# Minibinder mutations against Type 1 fimbrial protein

The target is Type 1 fimbrial protein from Enterobacterales.

Target sequence: MLSQLKLGIMKYNKSSVLALLLFSPCILAQTCTSNDKCSVGVDFKGNYLEKTCDVSINNGSMYETVVLPVISVTTLDHEGAEAGSQLFSITLKNCPTNKAISLYFASTSAGVDALTGNLPNAKGADYSEHVEVRLRNSESQQMLVDDPESNQNYDVSLSGDVTHYYMASYYAAENTQVTAGLLNTSAAIVVSYK

Starting binder: MTYRERAEAIADKVGRERIPGIKPEAAFQFPGEPPEKKVFVIIMVLPPDDPDEPPIRYKITVTLEKDRETGEVDVDVDIEEL

All structures and outcomes here come from computed models of the complex, and none is an experimental measurement.

## F28Y

The first candidate, F28Y, is predicted to bind more weakly than the starting design. Binder Phe28, on the first strand, nestles among target Leu87, Asn137, Ser138, Tyr165, Tyr166 and Met167. Tyrosine keeps the ring but adds a hydroxyl, which may be hard to accommodate in such an enclosed, partly nonpolar site. That is an inference, since the candidate cannot be placed reliably on the target. Phe28 stays.

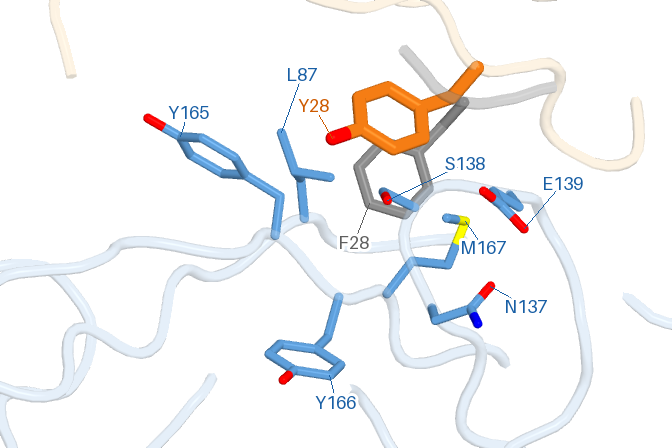
F28Y beside target Leu87, Asn137, Ser138, Tyr165, Tyr166 and Met167, with the old side chain in gray, the new one in orange and target residues in blue. Dashes in these pictures mark polar contacts in a single prediction; the description keeps to bonds found in a majority of the models.

## E25P/F28R/I43P

E25P/F28R/I43P underperforms the starting design in silico. In the unmutated binder, Glu25 hydrogen-bonds to target Tyr165 and lies against it, while Ile43, on the second strand, touches target Leu87 and Tyr165. Prolines could disrupt both strands, and arginine brings a charge to the site Phe28 occupied. The modelled complex is uncertain and no single mutation can be blamed, so all three are dropped.

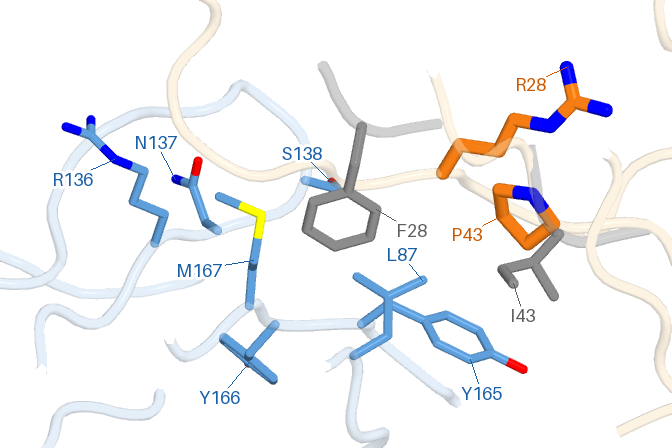
F28R and I43P, with the candidate laid onto the earlier design's pose, near target Leu87, Tyr165 and Met167.

## F30G

With F30G, predicted binding is weaker than for the starting design. Binder Phe30 sits in the loop after the first strand and covers target Ser85, Leu87 and Met167. Glycine removes the side chain and loosens the backbone, and either change could explain why no dependable binding arrangement emerges. Phe30 is retained.

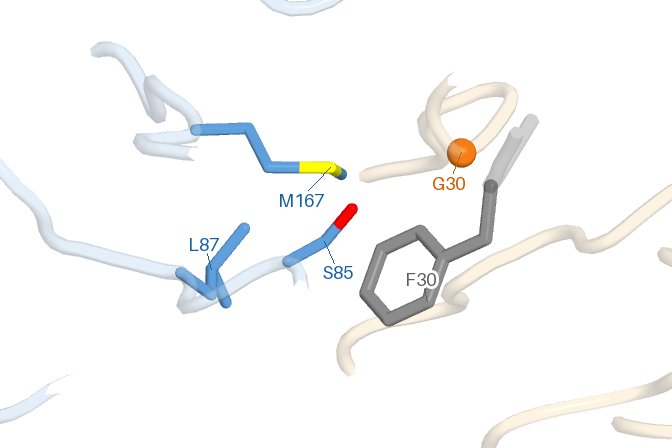
F30G with target Ser85, Leu87 and Met167.

## Q29R

Q29R performs about the same as the starting design in silico. Binder Gln29, on the first strand, only grazes target Ser140 and Met167, and arginine does likewise. Neighboring strand residues point in opposite directions, so this side chain probably faces away from the site holding Phe28, leaving room for a charge. The mutation is not carried forward.

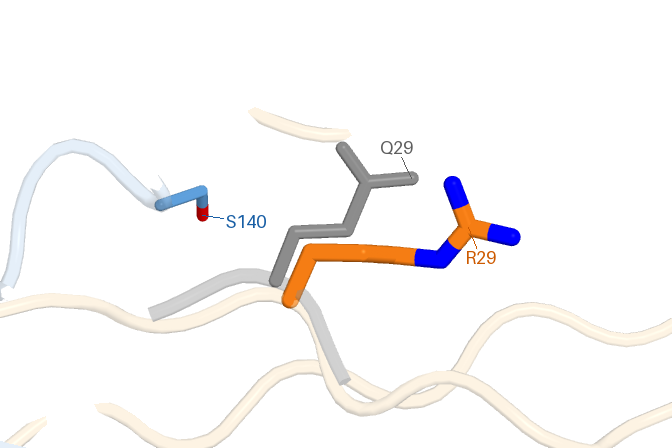
Q29R near target Ser140.

## V41I

The V41I candidate is expected to bind more weakly than the starting design. Binder Val41, on the second strand, rests against target Leu87. Isoleucine is similarly hydrophobic and only one carbon larger, yet the model no longer settles on a convincing complex. Crowding near Leu87 is possible, though the contacts do not establish it. Val41 stays.

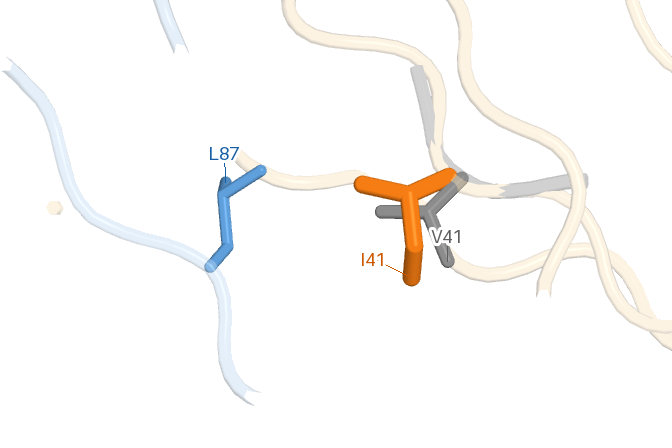
V41I next to target Leu87.

## A26R

A26R also underperforms the starting design in silico. The methyl group of binder Ala26, on the first strand, lies against target Tyr165. A long, charged arginine may not fit where so small a group meets the ring, although the candidate's placement is too doubtful to show a clash. Alanine is kept.

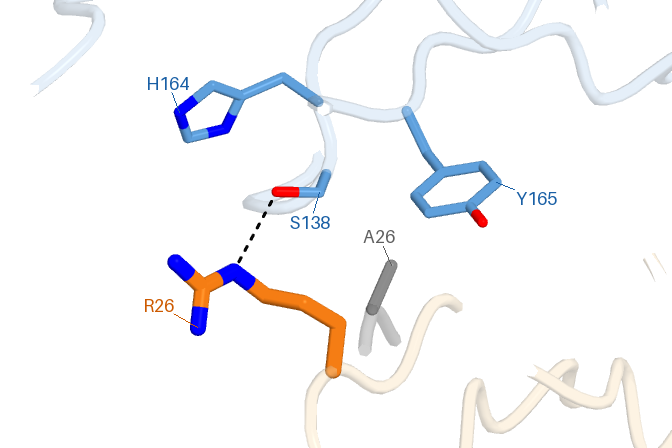
A26R among target Ser138, His164 and Tyr165.

## P31N

Predicted binding weakens with P31N relative to the starting design. Binder Pro31 touches target Glu82 and Met167, and the next loop residue, Gly32, makes a backbone-to-backbone hydrogen bond with that glutamate. Proline's ring restricts the backbone and may hold the loop in position for this bond. Asparagine lacks that restraint and gives no trustworthy pose, so it is set aside.

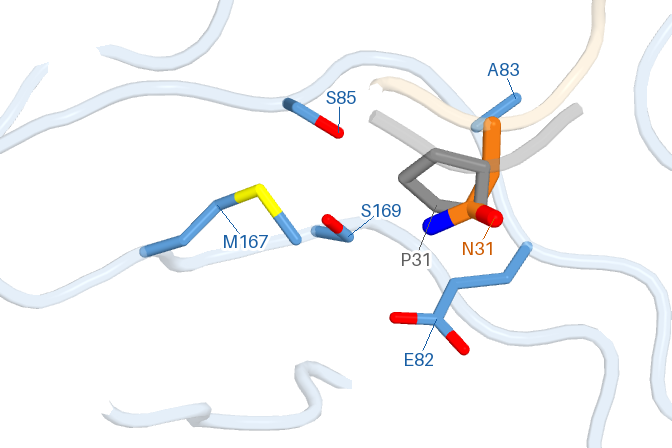
P31N with target Glu82, Ala83, Ser85, Met167 and Ser169.

## F30I

F30I leaves predicted binding essentially level with the starting design. Isoleucine in this binder loop still touches target Ser85 but gives up the contacts phenylalanine made with target Leu87 and Met167. Taken with the glycine result, this suggests that a substantial hydrophobic side chain matters more here than an aromatic ring or those particular contacts. With no gain, Phe30 remains.

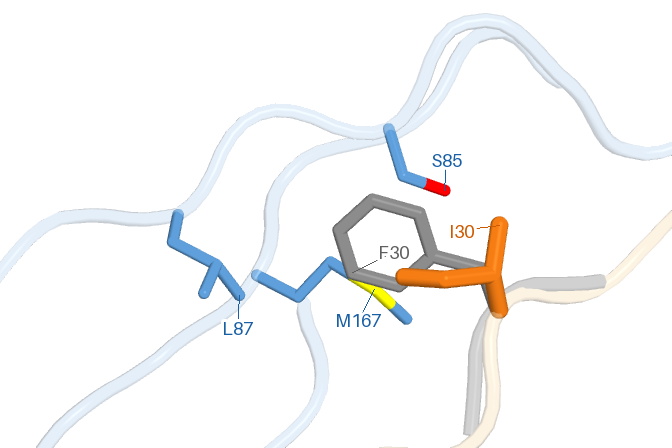
F30I beside target Ser85, Leu87 and Met167.

## P31D

Against the starting design, P31D underperforms in silico. It removes the binder proline that touched target Glu82 and Met167, and no reliable complex is obtained. Aspartate could be repelled by Glu82, but neutral asparagine also did poorly, so loss of the proline's shape is the more economical explanation. The starting design remains the best design so far.

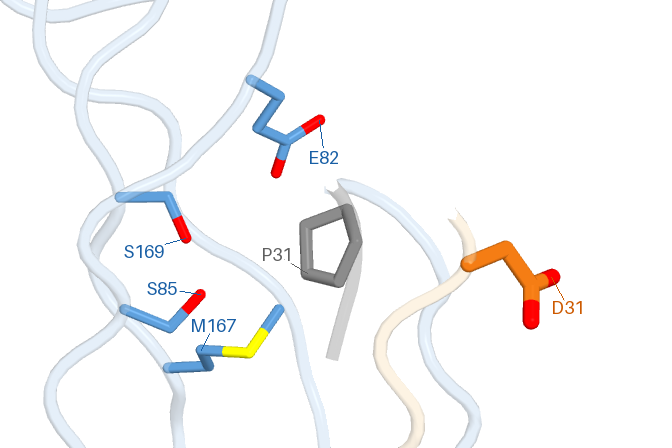
P31D, with the candidate laid onto the earlier design's pose, near target Glu82, Ser85, Met167 and Ser169.

## I43V

I43V is predicted to bind more tightly than the starting design. Valine, one carbon shorter, keeps the contacts that binder Ile43 made from the second strand with target Leu87 and Tyr165. Elsewhere, binder Phe30 and Val41 lose touch with Leu87, so the contacts alone do not explain the gain. The smaller side chain may let the surfaces settle together more comfortably. This candidate becomes the best design so far.

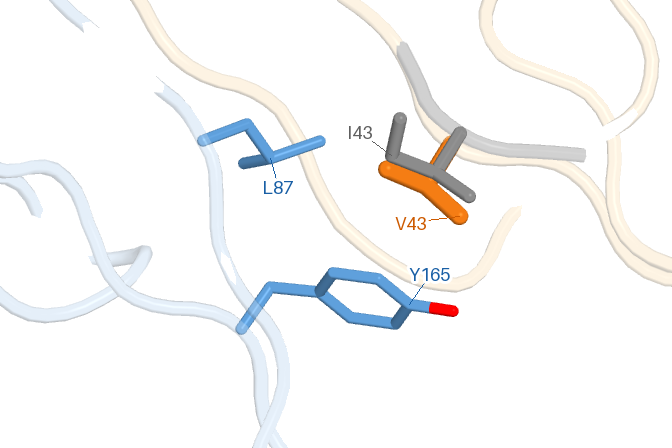
I43V with target Leu87 and Tyr165.

## F30D

Added to the I43V design, F30D is predicted to bind much more weakly. Binder Phe30 lies on target Ser85 and Met167 in this background, and with aspartate the complex becomes uncertain. A small, charged side chain is a poor cover for methionine. This fits the inference from glycine and isoleucine that the position needs hydrophobic bulk, and the mutation is dropped.

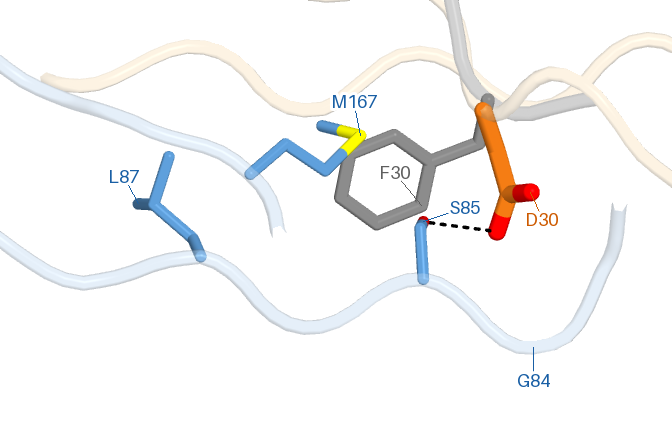
F30D near target Gly84, Ser85, Leu87 and Met167.

## P31I

P31I underperforms the I43V design by a wide margin in silico. Isoleucine might seem able to replace the nonpolar contact of binder Pro31 with target Glu82 and Met167, but it produces no credible docked structure. Neutral polar, acidic and hydrophobic replacements have each done worse, which points toward proline's backbone geometry as the useful feature. Pro31 stays.

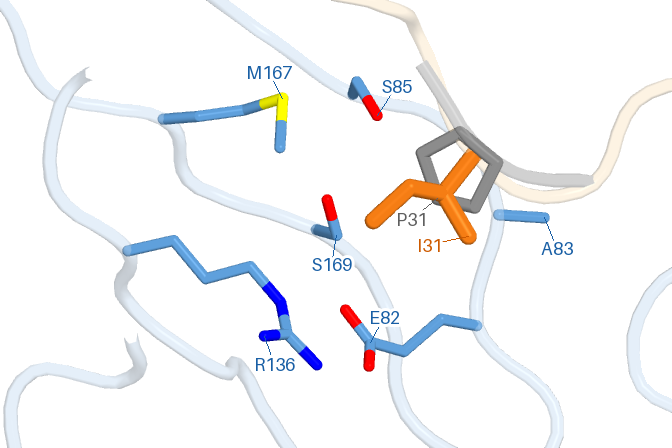
P31I among target Glu82, Ala83, Ser85, Arg136, Met167 and Ser169.

## R57Y

R57Y is predicted to bind much more tightly than the I43V design. Binder Arg57, on the third strand, hydrogen-bonded to target Tyr165, whereas the new tyrosine lies against both Tyr165 and target Thr163. A fairly rigid aromatic ring plausibly complements this strand surface better than a flexible, charged chain.

The rest of the interface shifts too. Binder Glu25 gains a hydrogen bond to target His164, Ala26 meets target Ser138, and Phe28 reaches target Ser140. Glu25 and Ala26 stop packing against Tyr165, and Pro31 leaves target Met167. The best design so far now carries I43V/R57Y.

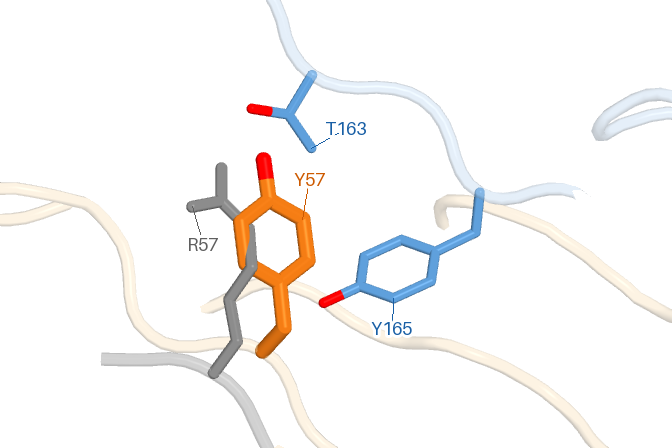
R57Y beside target Thr163 and Tyr165.

## E25L/A27T/Q29I

E25L/A27T/Q29I, all on the binder's first strand, outperforms the I43V/R57Y design in silico. Leu25 trades the glutamate's hydrogen bonds to target His164 and the Tyr165 backbone for nonpolar contact with Tyr165. Ala27 only brushed target Ser138 and Ser140, while Thr27 forms a hydrogen bond to Ser140 through its own backbone. Ile29, like the glutamine before it, scarcely reaches target Ser140 and Met167. Binder Phe28 loses contact with Ser140, as does binder Lys59 with target Leu87.

Covering Tyr165 may help, and threonine and isoleucine both favor strand conformations, but none of these effects is isolated. All three mutations join the best design so far.

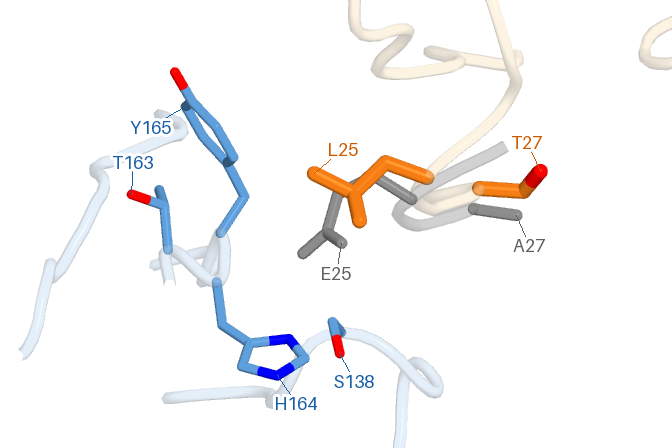
E25L and A27T with target Ser138, Thr163, His164 and Tyr165.

## Y57F

With Y57F, predicted binding is far weaker than for the best design so far. Phenylalanine keeps the ring that binder Tyr57 sets against target Thr163 and Tyr165, yet the candidate has no well-supported position on the target. The hydroxyl therefore seems to matter, although no hydrogen bond from it to the target is seen and the contacts leave the result unexplained. Tyr57 is retained.

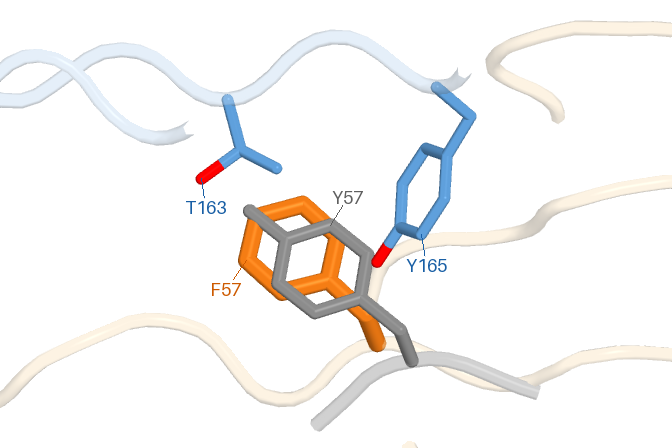
Y57F next to target Thr163 and Tyr165.

## F30D/P31F/G32S

F30D/P31F/G32S strongly underperforms the best design so far in silico. Binder Phe30, which in that design again covers target Ser85, Leu87 and Met167, gives way to an aspartate hydrogen-bonded to Ser85. Phe31 keeps the proline's contact with target Glu82 and adds Arg136. Ser32 loses the glycine's backbone bond to Glu82, instead touching target Ala83 and hydrogen-bonding to the Gly84 backbone. Binder Val41 gains contact with Met167, and Val43 and Lys59 with Leu87.

These new contacts apparently do not make up for the original loop. F30D was harmful alone in an earlier background and is a likely contributor, but the separate effects here are unknown. The candidate is discarded.

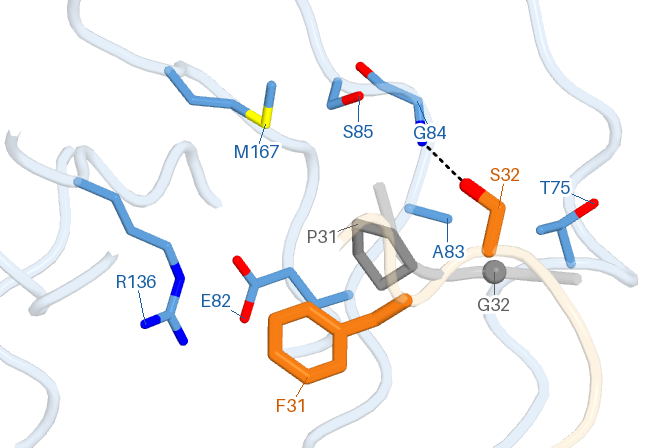
P31F and G32S near target Glu82, Ala83, Gly84, Ser85, Arg136 and Met167.

## The best design and what the predictions favor

The best design overall carries E25L/A27T/Q29I/I43V/R57Y. It is predicted to bind much more tightly than the starting design, and its interface is modelled with confidence.

Final binder: MTYRERAEAIADKVGRERIPGIKPLATFIFPGEPPEKKVFVIVMVLPPDDPDEPPIYYKITVTLEKDRETGEVDVDVDIEEL

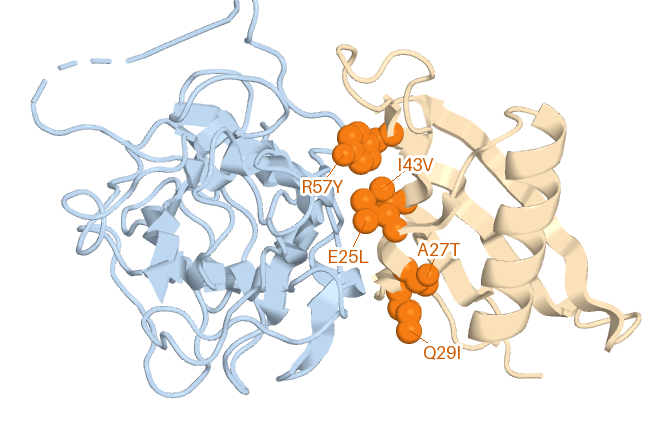
The whole final complex, with the target in pale blue, the binder in pale orange and side chains that differ from the start as orange spheres.

The predictions favor a largely nonpolar binder surface over target Leu87, Tyr165 and Met167. Binder Phe28 is central, touching these residues along with target Asn137, Ser138 and Tyr166. Binder Leu25, Val43, Tyr57 and the C-terminal Leu82 gather around Tyr165. Position 57 does best with tyrosine, hydroxyl included, while valine is preferred to isoleucine at both 41 and 43. Leu25 and Thr27, whose backbone bonds to target Ser140, are supported only as part of a joint change with Ile29. Position 29 itself is peripheral and appears tolerant.

In the binder loop, the models favor a sizable hydrophobe at 30, either phenylalanine or isoleucine, and proline at 31. Gly32 supplies the backbone bond to target Glu82, though it was never changed alone. The changes to avoid, on these predictions, are a hydroxyl on Phe28, arginine in place of the small Ala26, glycine or aspartate at 30, replacement of Pro31 and removal of the Tyr57 hydroxyl.